# Shaping a nanobody against an anti-sigma factor antagonist

The nanobody covers a surface of helices and loops on an anti-sigma factor antagonist from Nitrospirota. The helices present a largely hydrophobic patch of leucine, valine and alanine, while the neighbouring loops mix polar groups with an exposed phenylalanine. All structures and binding effects described here are computed, and none has been measured.

Target sequence: MQVSERQEGDATIVKLEGRFDFANRRVFKDTIDRVQSSSSQRVILDLEGVSFVDSSALGLLVIAHQQFKTRQQRLSLAHPQPYVRQVLELANVPKMIPVYSTVREAVAAAGEAMTAVR

Starting nanobody: QVQLVESGGGSVQAGGSLRLSCAASGRTSSILMAAWFRQAPGKERENVAVIWIADGAAYYAESVKGRFTISRDNAKNTVYLQMNSLKPEDTAVYYCAALQAKLSGGVFTEATTYWGQGTQVTVSS

Here is the predicted structure of the unmutated complex.
């Protein structure tokens, strides 16, 4: 899994590319810890490049959400591919972590979640 | 195609227990996840619990944590929901769902969600 970061306005955009799974859990955790130590109030995970998820991905998202919430930072997800979106919906992730169709929408939003993801 | 059949519903007094079963048949070898949802009269359907079939990892709605347990028996193609310390607000039709996903070259190419017909759970005070 490749990870890159950029700033857009007051948001840190974290792009994930490849497999979001158990084998890549350390790369993800180290990235979240590094981003959390920054002063950004908003963190957006760009999922466009994510081709596979497993049960570890869901657990890592929940942990990251709670870590950011503890410091009054907001986590949101953007641009999941269709089958990743179906996994997120079945697991009820959008009720906890806002999910946007595009990074642009996530940057523009006040943190409101999309009500339907397909 | 995958068919899901729920069973184990019924009536119970508050504080009681029920165990729901969801039996899967058909082409079940690529089921990635299963879930229990519920829908009370006049309310939207809500997620209760999720399980990954391969490793048994489970996630729960906050309202049921510590009271409900989702599990699976892969040899029987069956998912269970053990419901303890039941409350009147747990009264609903409970639905089983399963996500079947196809992999090509280690990536998802197709995904379909299947639903059962539902089983009624009624908890009286």

Numbering is sequential along each chain, with no antibody scheme. Initially, CDR1 and the framework lie over target Val87 and Leu90, CDR2 meets Ser55 and Leu58, and CDR3 reaches Phe52 and Tyr83. Each mutant is compared with its parent, the best design so far, which stays unless a replacement is named.

## Y59L

Y59L, in CDR2, is predicted to be damaging. Binder Tyr59 hydrogen-bonds to the backbone of target Ser55 and Gly59 and rests against Leu58. Leucine lacks both ring and hydroxyl, which may be why the mutant has no reliable placement on the target.

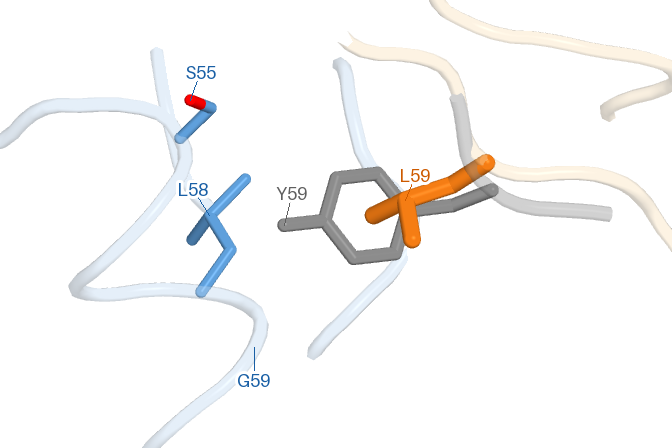
Y59L beside target Ser55, Leu58 and Gly59, with the old side chain gray, the new one orange and target residues blue. Each close-up shows one of several predicted models, with close polar atoms joined by dashes; a bond that most other predictions lack is treated as absent in the text.

## F108Y

The CDR3 substitution F108Y is predicted to be tolerated, without gain. Either ring lies against target Phe52 and Tyr83, and the added hydroxyl finds no evident partner. Binder Phe108 stays.

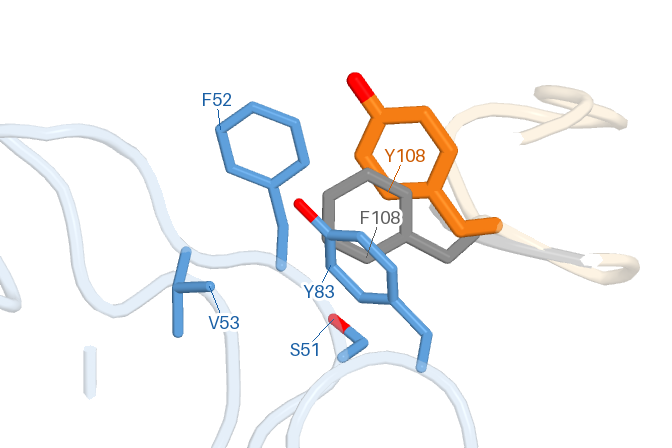
F108Y with target Ser51, Phe52, Val53 and Tyr83.

## L32V

Computed binding is essentially unchanged by L32V in CDR1. Leucine only grazes target Val87 and the shorter valine makes no consistent contact, so there seems little to lose. The parent keeps its leucine.

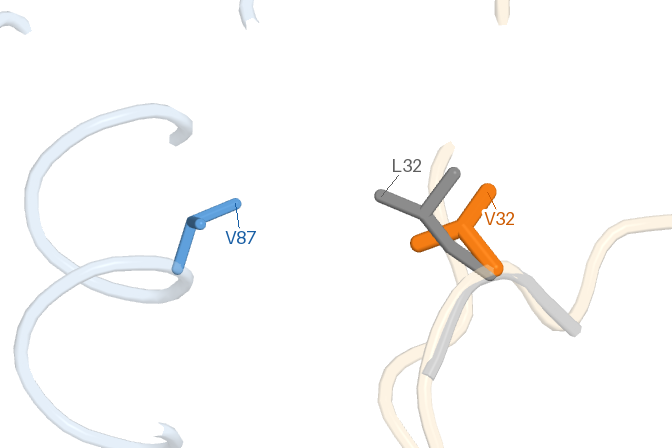
L32V near target Val87.

## Y59D and T109D

Together, Y59D in CDR2 and T109D in CDR3 are expected to hurt greatly. No dependable complex emerges. Aspartate puts a charge where binder Tyr59 meets target Leu58, whereas binder Thr109 only brushes target Tyr83. Losing the tyrosine is the likelier cause, though the pair cannot prove it.

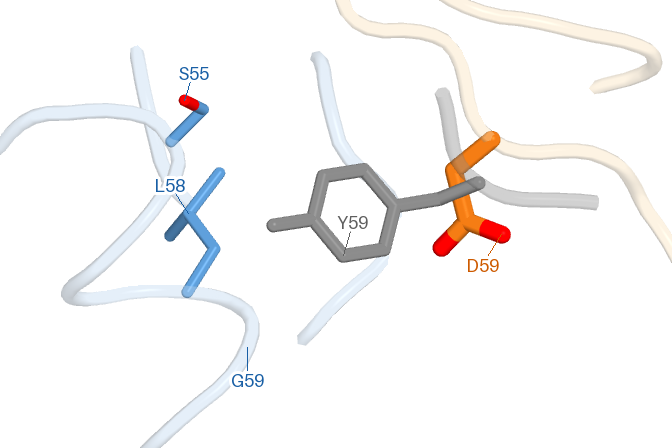
Y59D with target Ser55, Leu58 and Gly59.

## W52F, A101V, L103E and V107P

Combining W52F in CDR2 with A101V, L103E and V107P in CDR3 is predicted to be advantageous, and this mutant becomes the parent. The smaller ring at binder position 52 still meets target Asp54, Ser55 and Leu58 but leaves Val87. Val101 gains a faint touch on target Tyr83, Glu103 gives up leucine's contact with target Phe52, and Pro107 only skims target Ser51.

Binder Phe108 also moves from target Phe52 and Tyr83 to Val50, Ser51 and Gln81. CDR3 may be settling differently, but the contacts neither explain the gain nor single out a substitution.

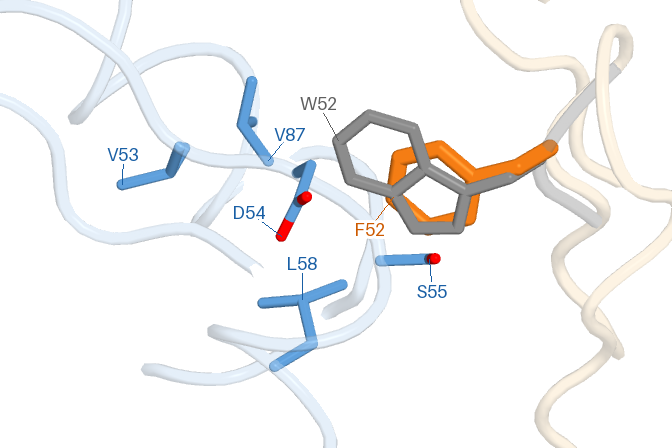
W52F among target Val53, Asp54, Ser55, Leu58 and Val87.

## M33L and A111S

Computed binding goes up sharply with M33L in CDR1 and A111S in CDR3, and both pass into the new parent. Like methionine, Leu33 covers target Val87 and Leu90. Ser111 stays against target Tyr83, although a backbone hydrogen bond to Gln86 disappears.

Nearby, binder Leu32 switches from target Tyr83 to Phe52. Binder Asn47 and Val50 now press against target Leu90, with Asn47 giving up its hydrogen bond there. The less flexible leucine may seat the hydrophobic patch better, but neither substitution is tested alone.

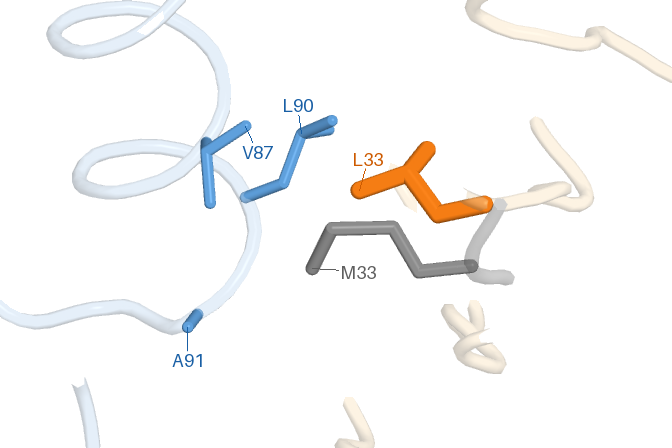
M33L with target Val87, Leu90 and Ala91.

## V101E

V101E is predicted to be severely damaging. In this parent, Val101 of CDR3 nestles against target Phe52 and Tyr83. Glutamate hydrogen-bonds to the tyrosine but leaves the phenylalanine, and the nanobody shifts, drawing its Asn47 and Val50 side chains off target Leu90. A charge appears poorly suited to this aromatic surface.

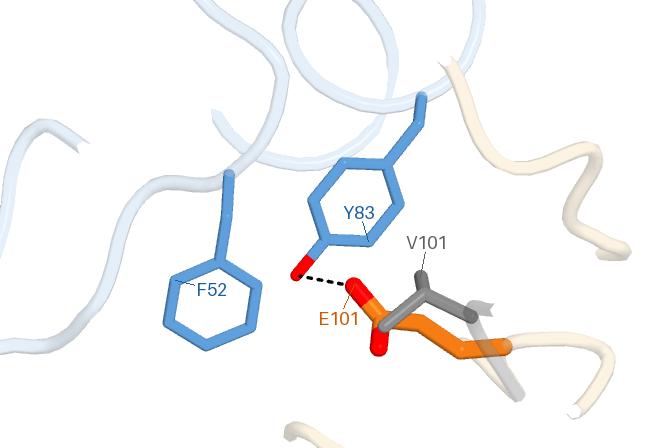
V101E beside target Phe52 and Tyr83.

## L33R and V101L

With L33R and V101L, computed binding goes down steeply. The nanobody's placement becomes uncertain. Arginine would bring a charge onto target Val87 and Leu90, and leucine could crowd target Phe52 and Tyr83, so either may contribute.

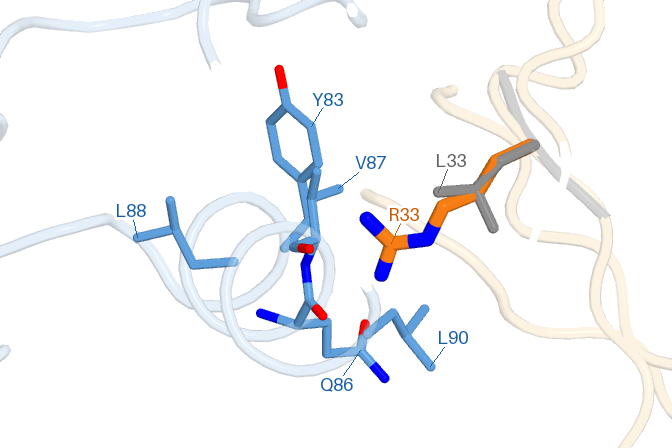
L33R, overlaid on the parent's pose, near target Tyr83, Gln86, Val87 and Leu90.

## V50A, D55I, Y59P and S111R

The CDR2 substitutions V50A, D55I and Y59P, joined by S111R, are expected to hurt badly. No convincing bound arrangement is found. In the parent, Val50 touches target Leu90, Asp55 hydrogen-bonds to target Ser55, Tyr59 covers target Leu58 and Ala91, and Ser111 meets target Tyr83. All these contacts are put at risk, and proline may also distort the backbone.

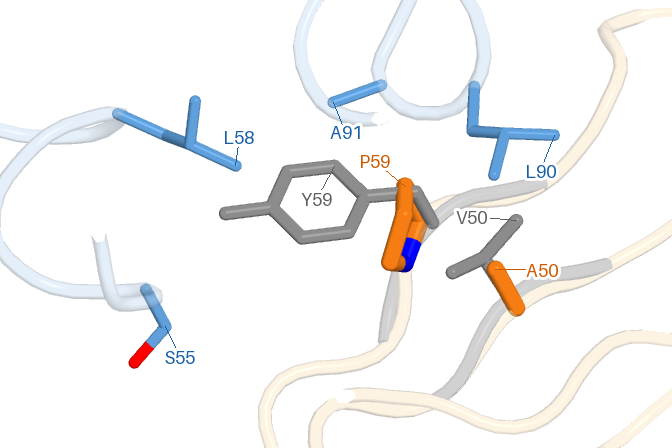
Y59P and V50A, overlaid on the parent's pose, with target Ser55, Leu58, Leu90 and Ala91.

## V50M and S111I

Pairing V50M with S111I is predicted to be very damaging. Met50 reaches target Ala91 as well as Leu90, and Ile111 remains on target Tyr83. The losses lie along CDR3: Val101 leaves target Phe52, while Glu103 and Thr109 lose hydrogen bonds to target Ser51 and Gln81, respectively. The bulky, branched isoleucine may displace that loop.

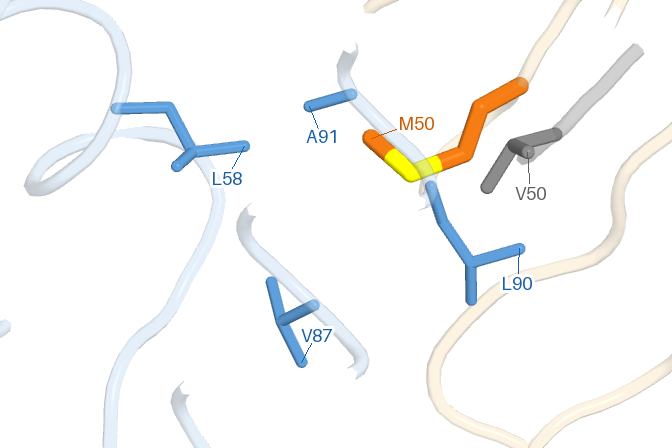
V50M with target Leu58, Val87, Leu90 and Ala91.

## V50A, D55W, P107D and S111T

Computed binding drops far below the parent's with V50A, D55W, P107D and S111T. The complex is too uncertain to assign contacts. Alanine offers target Leu90 less surface, and tryptophan cannot accept aspartate's hydrogen bond from target Ser55. The CDR3 substitutions could also unsettle contacts with target Gln81 and Tyr83.

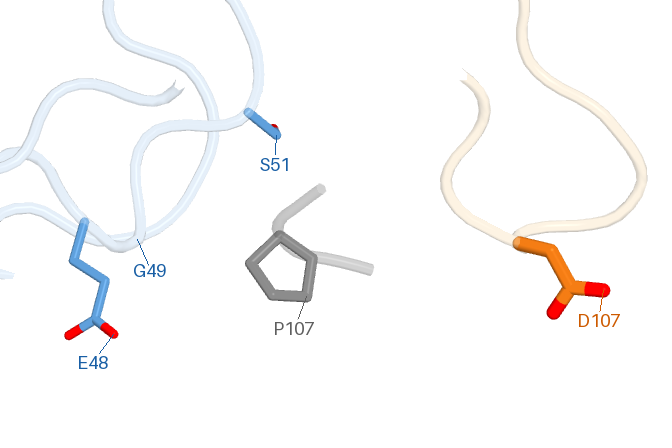
P107D, overlaid on the parent's pose, near target Glu48, Gly49 and Ser51.

## A57G and P107R

A57G in CDR2 and P107R in CDR3 are expected to hurt considerably. Binder position 57 hardly reaches target Ser55 with either residue. Arg107 lies against target Ser51 but loses proline's backbone hydrogen bond to Gln81. The nanobody shifts, loosening its packing on target Leu90 and bringing its Asp55 near the like-charged target Asp54. Both substitutions add backbone freedom, which may permit the slip.

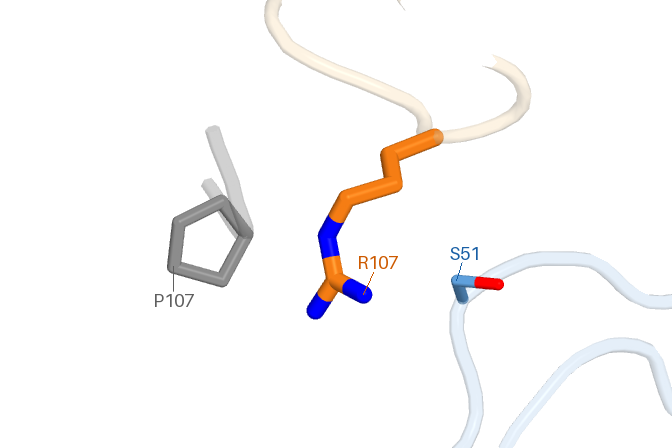
P107R beside target Ser51, with the parent overlaid on the mutant's pose.

## Y59N, V101A, E103W and T113S

Heavy damage is predicted for Y59N combined with V101A, E103W and T113S in CDR3. The mutant has no well-defined position on the target. In this parent, Glu103 forms a salt bridge with target Arg19 and a hydrogen bond to Ser51, a pairing tryptophan cannot reproduce. Shrinking binder Tyr59 and Val101 probably sacrifices packing too, whereas Thr113 only grazes target Gln86.

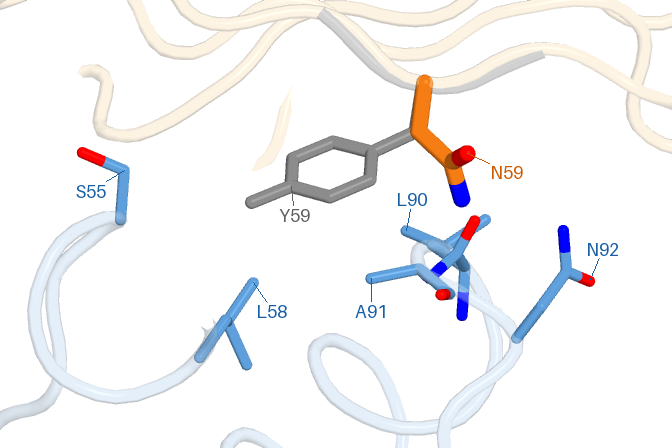
Y59N, overlaid on the parent's pose, with target Ser55, Leu58, Ala91 and Asn92.

## V50M

On its own, V50M is expected to help, and this mutant becomes the parent. The longer, flexible side chain keeps target Leu90 and adds Ala91, plausibly covering the hydrophobic patch more fully. The earlier loss with V50M and S111I therefore points to the isoleucine, at least alongside methionine.

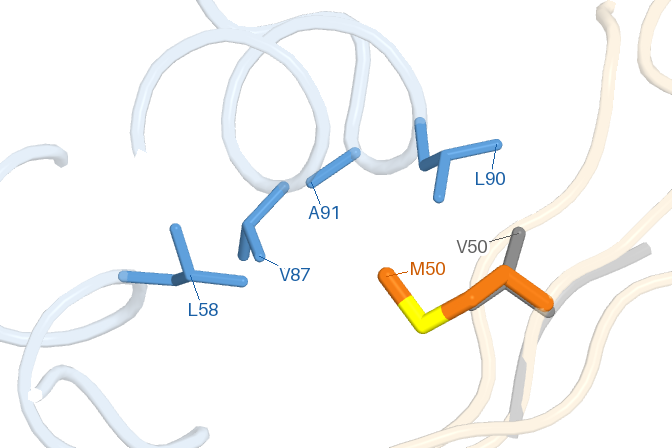
V50M among target Leu58, Val87, Leu90 and Ala91.

## F52R, Y59L, V101L and G106Y

Computed binding goes down greatly with F52R and Y59L in CDR2 plus V101L and G106Y in CDR3. The nanobody docks differently. Arg52 abandons the site around target Leu58 to hydrogen-bond with the backbone of Glu89 and Leu90. Leu59 moves to target Gln86, Val87 and Leu90, Leu101 moves to target Val62 and Met96, and Tyr106 finds no lasting partner. The original site may not accommodate arginine, though its effect is not isolated.

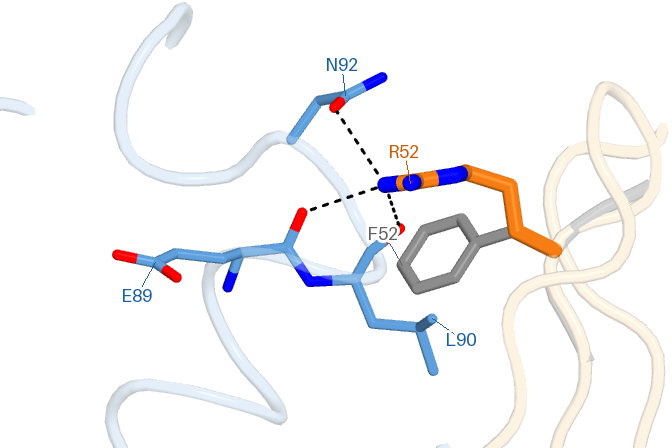
F52R near target Glu89, Leu90 and Asn92, with the parent overlaid on the mutant's pose.

## Y59W and E103W

Y59W with E103W is predicted to be strongly damaging. No trustworthy docking results. The larger ring at binder position 59 may fit poorly against target Leu58 and Ala91, and replacing Glu103 again removes the countercharge to target Arg19.

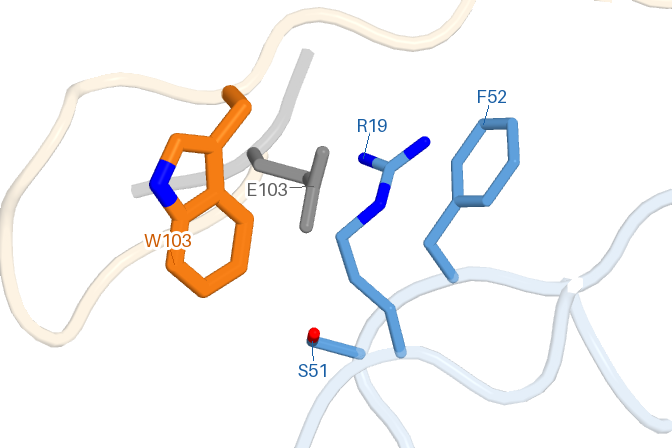
E103W, overlaid on the parent's pose, with target Arg19, Ser51 and Phe52.

## L32F, F52V, Y59H and P107A

Spread across the CDRs, L32F, F52V, Y59H and P107A are expected to hurt severely. The binding geometry is unresolved. Phe32 adds bulk beside target Phe52, while Val52 and His59 offer less hydrophobic surface around target Leu58. Ala107 may loosen the loop near target Gly49 and Gln81.

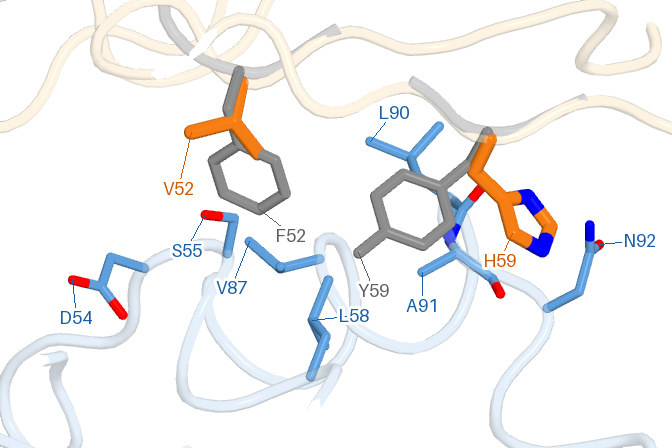
Y59H and F52V, overlaid on the parent's pose, near target Asp54, Ser55, Leu58, Val87 and Ala91.

## What this target wants from a binder

The best design carries M33L, V50M, W52F, A101V, L103E, V107P and A111S. Its predicted binding is far better than the starting nanobody's, and its interface is modelled with confidence.

Final nanobody: QVQLVESGGGSVQAGGSLRLSCAASGRTSSILLAAWFRQAPGKERENVAMIFIADGAAYYAESVKGRFTISRDNAKNTVYLQMNSLKPEDTAVYYCAALQVKESGGPFTESTTYWGQGTQVTVSS

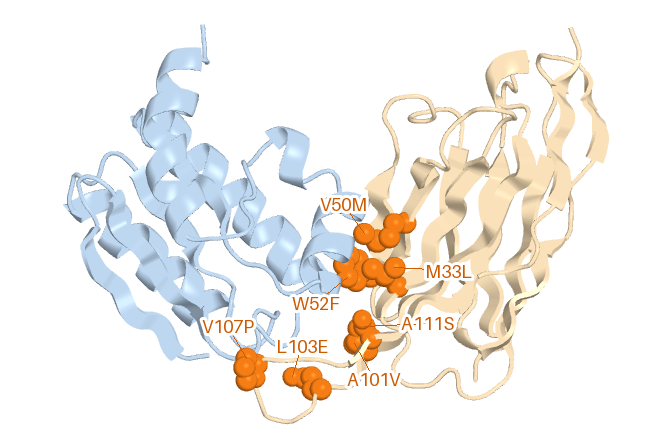
The final complex, with the target pale blue, the binder pale orange and substituted side chains as orange spheres.

The predictions favor hydrophobic cover for the target's helices. Binder Leu33, Phe37 and Met50 gather around target Leu90, while the rings of binder Phe52 and Tyr59 share target Leu58. Beside them, binder Asp55 hydrogen-bonds to target Ser55.

In CDR3, the favored design places compact Val101 against target Phe52 and Tyr83, acidic Glu103 opposite target Arg19, and small Ser111 beside target Tyr83. The backbones of binder Pro107 and Thr109 hydrogen-bond to target Gln81. Several of these residues arrive in groups, so their individual value remains an inference.

The predictions most directly disfavor leucine at binder position 59, glutamate at 101 and isoleucine at 111. Combined substitutions also suggest avoiding arginine over the hydrophobic patch, tryptophan at 103 and the loss of proline at 107.